Side chains at the interface of a minibinder and a mycobacterial YbaB/EbfC protein

How does a small protein cover a surface that mixes greasy side chains, exposed backbone and charges? Nonpolar groups gain from burial, while polar groups need a partner to replace the water they lose. That is the problem posed by our target, a YbaB/EbfC family DNA-binding protein from Mycobacterium.

Target sequence: MTDDDSADLVGLANLLDRVAGEARSEGGLVEVKVDSRGRVTDVWLDDRVSRVPADQLAEAIAEVCGAAFNDRLDRLAEVISDYDRTHGLANGVLDHLHAAVDRLR

Starting minibinder, 78 residues: MKDDELDYEIEKNSVSFKVGGFKIRLSKKFFQGKPLPFSDKPGEFEPPKPKTAKELQKAIKIIIKNQEKILKEIEKEQ

Predicted starting complex, target first:
Amino acid sequence: MTDDDSADLVGLANLLDRVAGEARSEGGLVEVKVDSRGRVTDVWLDDRVSRVPADQLAEAIAEVCGAAFNDRLDRLAEVISDYDRTHGLANGVLDHLHAAVDRLR
Amino acid sequence: MKDDELDYEIEKNSVSFKVGGFKIRLSKKFFQGKPLPFSDKPGEFEPPKPKTAKELQKAIKIIIKNQEKILKEIEKEQ
């Protein structure tokens, strides 16, 4: 029975390893996806970006990358909270996990 | 001496790339999976405008393909 807590945390870790993030710029000209480690895995640019000055496009890409990273962190926090609600994490574990996510910010 | 592959230099707070006819500078935070504050200038492109979106996207994808290698080099220099 005491080993069930360790198995439950393994289940949570597997769920967290599936969490990715994504974001789009205003107007949908730039889209970015990040993986479960927060690394950018894809950048998509609509052909209409030819209308955008290069400096503005660079800023938009950087902003969307940051937004995708934050989307992932928000989803991680949500998965942790949902897991606690469903399985009941031991006292203090929820707070420690949320703090760990916040350190990635 | 000339190389058609990714050419980059690790700087104090950023990594500078010459790829696809662009000069692109990205914050080290980009490779560490950290959000970039709006006030930072994490990305720059030279020349100022791509010929097509596909050319810029291709250059960025080359950088992304190499990001694990670049991260390891960033960590070595700390």

On the target, a helix presents Ala54, Leu57, Ala58, Ile61, Ala62 and Cys65. Beside it runs a strand from Thr41 to Leu45, preceded by a loop carrying Arg37, Arg39 and Val40. Nothing here is measured in a laboratory; every structure and outcome is a computed prediction. Each design mutates the best design so far, which at first is the starting binder.

Problem: The binder's Gly43, in a strand, only grazes target Ala58. What does G43I do?

Solution: The modelled interface improves greatly, and G43I is carried forward. Ile43 rests against target Ile61 and Ala62. Its branched hydrocarbon probably covers helix surface that glycine leaves bare, and it also suits a strand.

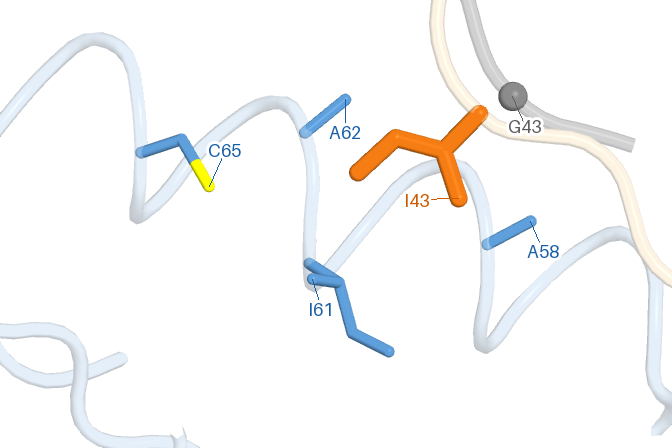
G43I beside target Ala58, Ile61, Ala62 and Cys65, with the old side chain gray, the new one orange and target residues blue. Here and below, any dashes link polar atoms that lie close in one sampled model; only those that persist from model to model count as bonds in the text.

Problem: Ile43 now covers that patch, while the binder's helical Lys54 brushes target Trp44, Leu45 and Asp47. What follows from I43T/K54N?

Solution: The modelled interface deteriorates sharply, and no reliable pose emerges. Threonine's hydroxyl may suit the nonpolar patch poorly, although K54N could share the blame.

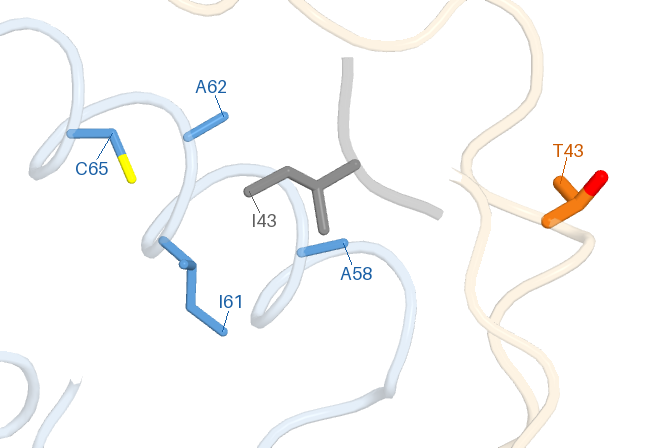
I43T, laid onto the earlier design's pose, with target Ala58, Ile61 and Ala62.

Problem: The binder's loop residue Gly33 skims target Arg37, Gly38 and Arg39. Its helical Gln57 lies against target Trp44 and Leu45, hydrogen bonding to the latter's backbone. How does G33D/Q57W fare?

Solution: A large deterioration follows, and the binder cannot be placed with confidence. A bulky indole may be unable to reproduce glutamine's hydrogen bond, but neither mutation is tested alone.

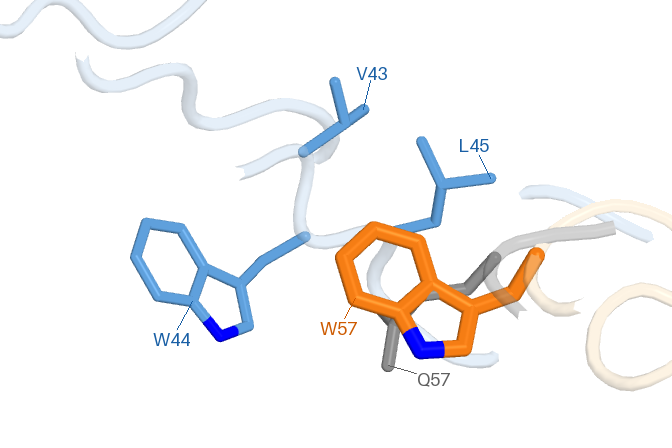
Q57W with target Val43, Trp44 and Leu45.

Problem: The binder's strand residue Phe45 covers target Ala54, Leu57 and Ala58. What if it changes along with the lightly engaged Gly33, in G33Y/F45H?

Solution: The modelled interface suffers badly, leaving no dependable pose. Histidine may be too polar for this patch, or tyrosine too large for the loop.

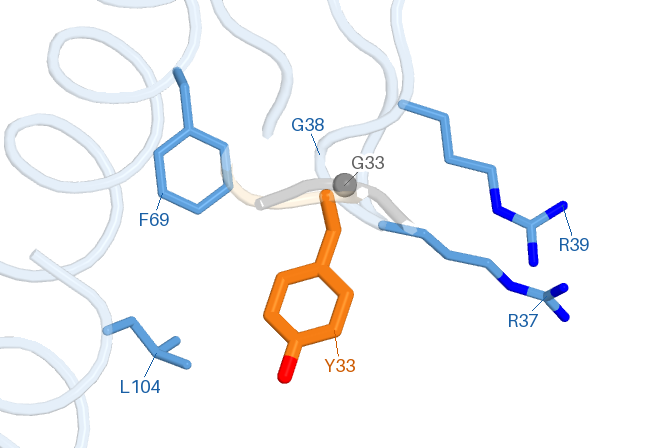
G33Y with target Arg37, Arg39, Phe69 and Leu104.

Problem: On the binder's long helix, Ile64 meets target Val40, Thr41 and Asp42, and Leu71 just reaches target Arg39. What comes of I64S/L71Q?

Solution: The modelled interface deteriorates greatly. Gln71 hydrogen bonds to target Arg39, but Ser64 hardly reaches target Val40 and Thr41. The lost packing plausibly outweighs a hydrogen bond at the rim.

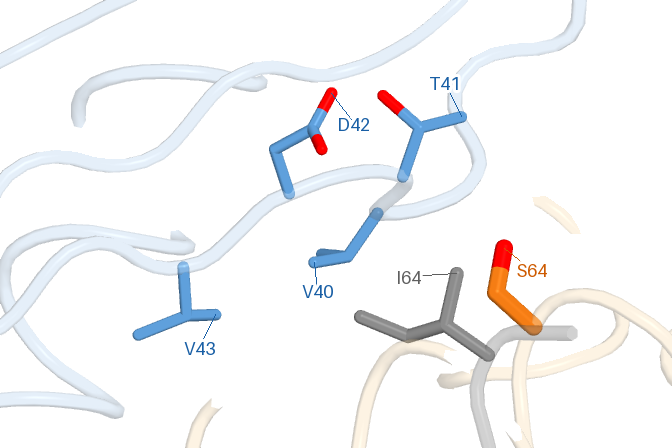
I64S with target Val40, Thr41, Asp42 and Val43.

Problem: On the same helix, Ile60 presses on target Val43, and Lys54 lightly touches target Trp44, Leu45 and Asp47. What would you expect of K54L/I60V?

Solution: The deterioration is large, with no trustworthy pose to inspect. Valine may be too short to fill the space at position 60, though its effect cannot be separated from that of K54L.

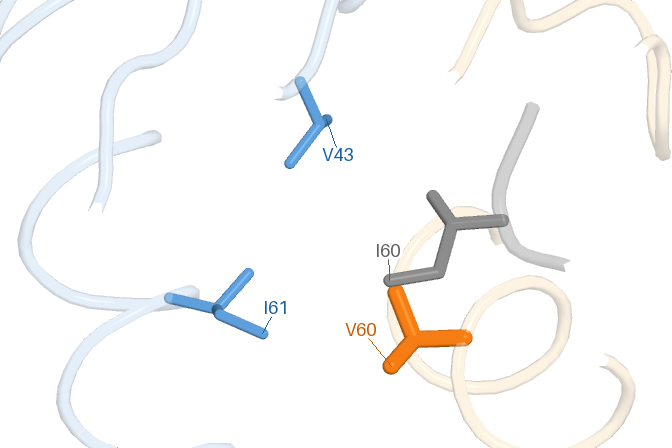
I60V with target Val43 and Ile61.

Problem: The binder's loop residue Lys51 grazes target Ser50, and its helical Gln67 hydrogen bonds to the backbone of target Val40. Where does K51F/Q67R lead?

Solution: The modelled interface improves, and both mutations join G43I in the best design so far. Phe51 settles on target Ser50, while Arg67 loses the hydrogen bond. Binder Phe38 and Ile43 also gain contacts with the target helix. The new ring may extend the buried surface, but this pair alone cannot assign credit.

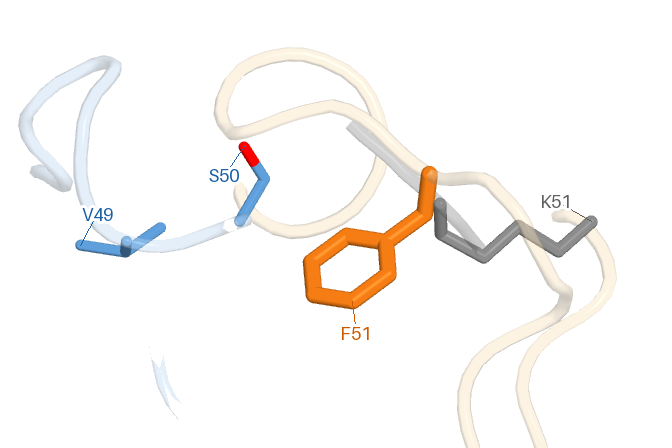
K51F with target Val49 and Ser50.

Problem: Phe31, in the binder's first helix, brushes target Arg39, while Gly33 skims the target's Arg37 to Arg39 and Phe69. What does F31H/G33E bring?

Solution: The modelled interface deteriorates. Neither new residue holds a steady contact, and binder Phe38 leaves target Ala62 and Glu63. Placing an acid near arginines is apparently not enough to make a salt bridge.

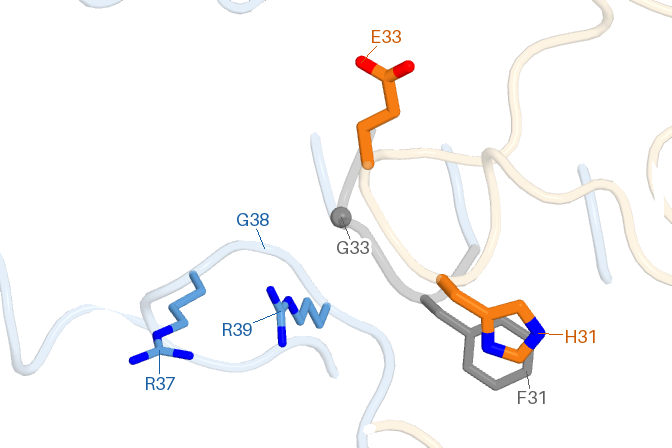
F31H/G33E with target Arg37, Gly38 and Arg39.

Problem: The binder's Arg67 makes only glancing contact with target Val40 and Thr41. What happens when R67Q restores glutamine?

Solution: The modelled interface is essentially unchanged, so Arg67 stays. The hydrogen bond to target Val40 returns, and binder Glu68 pairs with target Arg39, without evident benefit. This points to K51F as the source of the earlier gain.

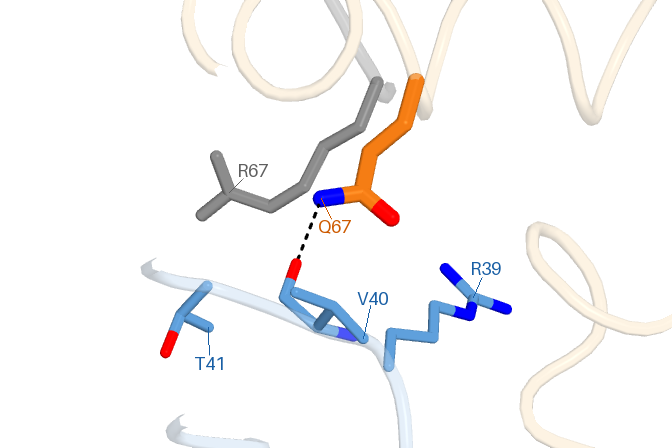
R67Q with target Arg39, Val40 and Thr41.

Problem: Binder Phe45 lies on target Ala54, Leu57 and Ala58, and binder Arg67 hovers by target Val40 and Thr41. How does F45W/R67W compare?

Solution: The result is a poorer modelled interface. Yet Trp45 keeps those partners and hydrogen bonds to the backbone of target Ala54, while Trp67 leans on target Arg39 and Val40. Binder Phe38 and Ile64 lose some contacts, but the contacts do not clearly explain the outcome.

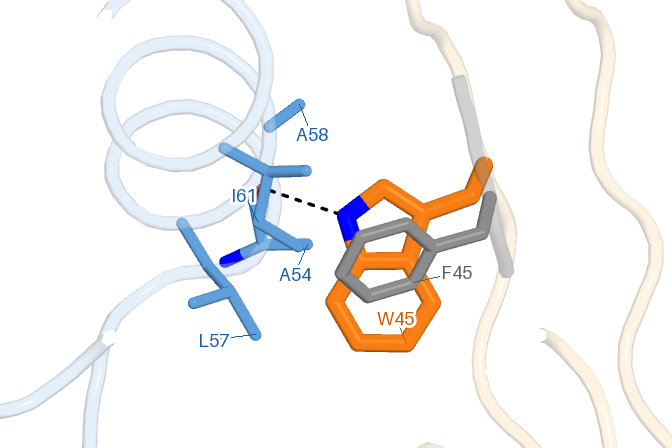
F45W with target Ala54, Leu57, Ala58 and Ile61.

Problem: The binder's loop residue Leu36 just reaches target Cys65, and its Ile64 rests on target Thr41 and Asp42. What is the effect of L36V/I64V?

Solution: Here the modelled interface deteriorates. Val36 has no lasting contact, Val64 keeps only target Thr41, and binder Lys61 loses its salt bridge to target Asp42. Either shorter side chain could loosen the fit.

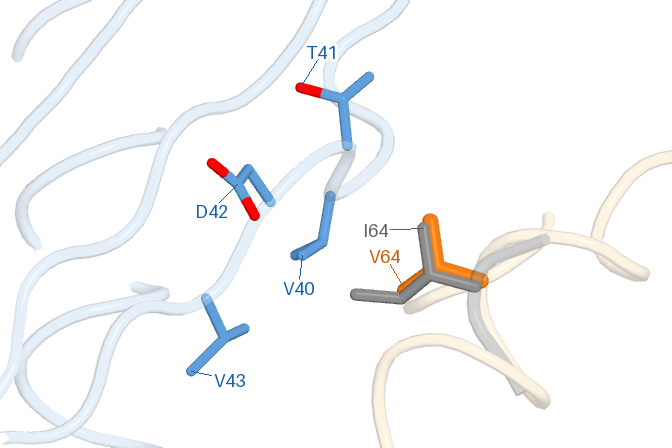
I64V with target Val40, Thr41, Asp42 and Val43.

Problem: Phe30, in the binder's first helix, sits against target Val40. How does the interface respond to F30L?

Solution: The modelled interface holds about level, and Phe30 is retained. Leu30 contacts target Cys65 instead, suggesting that either hydrophobic residue can find a partner here. The salt bridge from binder Lys61 disappears again, so it seems dispensable.

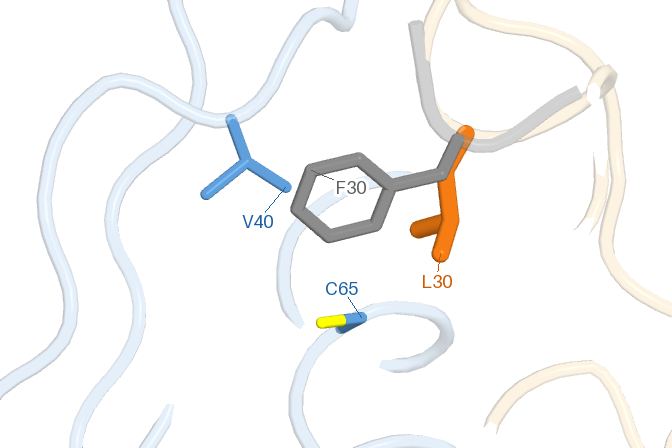
F30L with target Val40 and Cys65.

Problem: Return to binder Ile64, lying across target Thr41 and Asp42. What do you predict for I64K?

Solution: The modelled interface deteriorates steeply. Lys64 forms a salt bridge with target Asp42, but binder Lys61 loses its own, and binder Arg67 comes close to the like charge of target Arg39. This single mutation suggests that an ion pair cannot replace nonpolar packing at position 64, in keeping with the serine and valine designs.

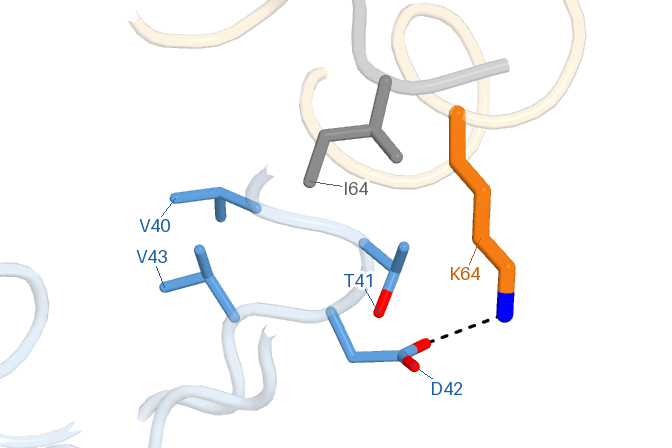
I64K with target Val40, Thr41, Asp42 and Val43.

Problem: Binder Arg67 still only brushes target Val40 and Thr41. What does R67A change?

Solution: Very little changes in the modelled interface, and Arg67 remains. Ala67 makes no steady contact, while binder Ile64 picks up target Val40. Since alanine, glutamine and arginine fare alike, this side chain probably contributes little.

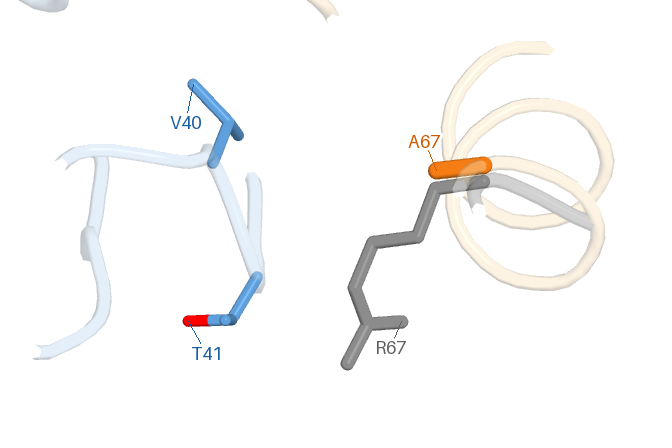
R67A with target Val40 and Thr41.

Problem: The binder's loop residue Pro42 grazes target Ala62, and its Gln57 holds target Trp44 and Leu45 through packing and a backbone hydrogen bond. What about P42K/Q57E?

Solution: The modelled interface deteriorates greatly. Glu57 keeps glutamine's contacts and Lys42 finds no stable partner, so the contacts explain little. Partly burying a charge at position 57, or losing proline's rigidity, could be responsible.

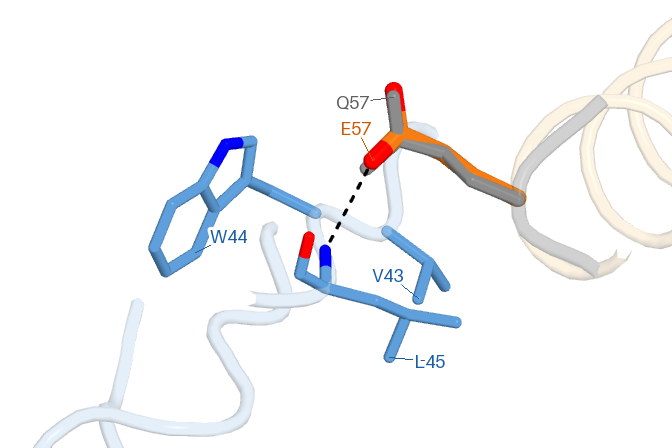
Q57E with target Val43, Trp44 and Leu45.

Problem: Binder Phe45 spans target Ala54, Leu57 and Ala58, and binder Ile60 meets target Val43. How does F45L/I60F turn out?

Solution: The modelled interface improves, and both mutations are carried forward. Leu45 keeps only target Leu57, while Phe60 reaches both Val43 on the target's strand and Ile61 on its helix. Redistributing bulk may fill the space between them better, though neither mutation can be credited alone.

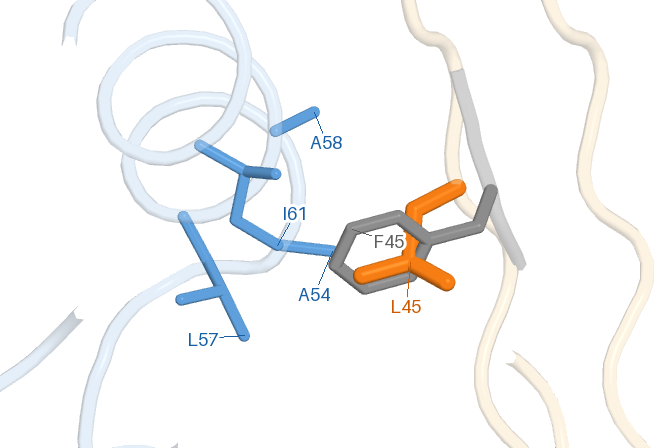
F45L with target Ala54, Leu57, Ala58 and Ile61.

Problem: Binder Leu45 now rests on target Leu57, and binder Gly33 skims target Arg37, Gly38 and Arg39. What results from G33N/L45I?

Solution: The modelled interface stays much the same, and neither mutation is kept. Ile45 shifts to target Ala58, and Asn33 touches the target's loop and Phe69 only lightly. Both appear tolerated, at least together.

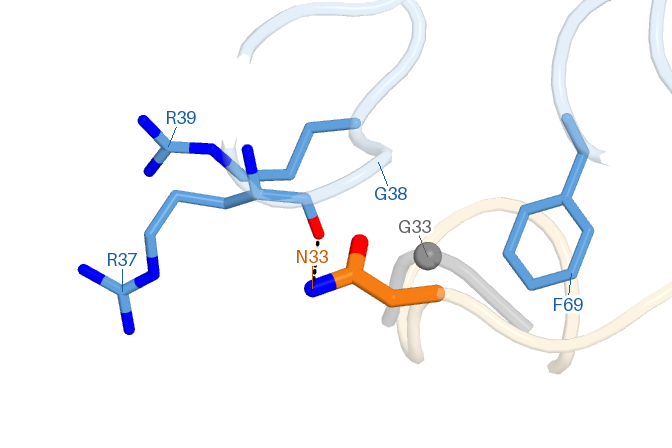
G33N with target Arg37, Gly38, Arg39 and Phe69.

The best design overall carries G43I/F45L/K51F/I60F/Q67R. Its interface is confidently predicted and ranks far above that of the starting binder.

Final sequence: MKDDELDYEIEKNSVSFKVGGFKIRLSKKFFQGKPLPFSDKPIELEPPKPFTAKELQKAFKIIIKNREKILKEIEKEQ

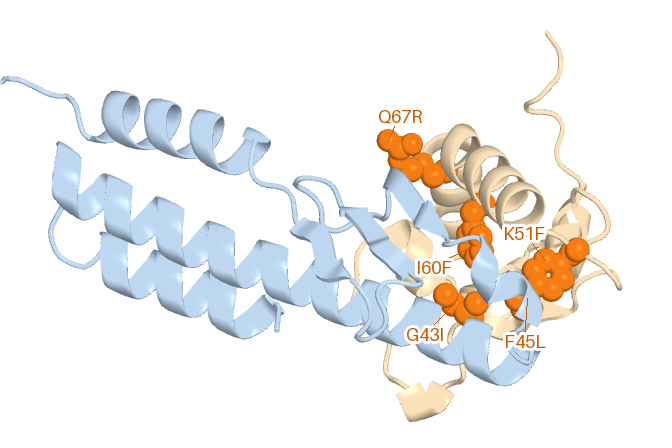
The final complex, with the target pale blue, the binder pale orange and the side chains that differ from the start as orange spheres.

What, then, does this target want? The predictions favor well-fitted nonpolar side chains across its helix and strand. The clearest cases are binder Ile43 on target Ala58, Ile61 and Ala62, binder Ile64 on target Thr41 and Asp42, and binder Phe51 on target Val49 and Ser50. They also favor Phe60 over target Val43 and Ile61, paired with a medium aliphatic residue at binder position 45. Binder Gln57, hydrogen bonded to the backbone of target Leu45, seems worth keeping, although it is only ever changed alongside another residue. Binder position 30 accepts phenylalanine or leucine, and position 67 accepts alanine, glutamine or arginine.

The predictions disfavor glycine at binder position 43 and lysine at 64. With less certainty, because the mutations come in pairs, they warn against polar residues at 43 and 45, tryptophan at 45, shorter side chains at 60 and 64, and acidic or bulky residues at 33. In these models, an added hydrogen bond or salt bridge does not make up for lost nonpolar fit.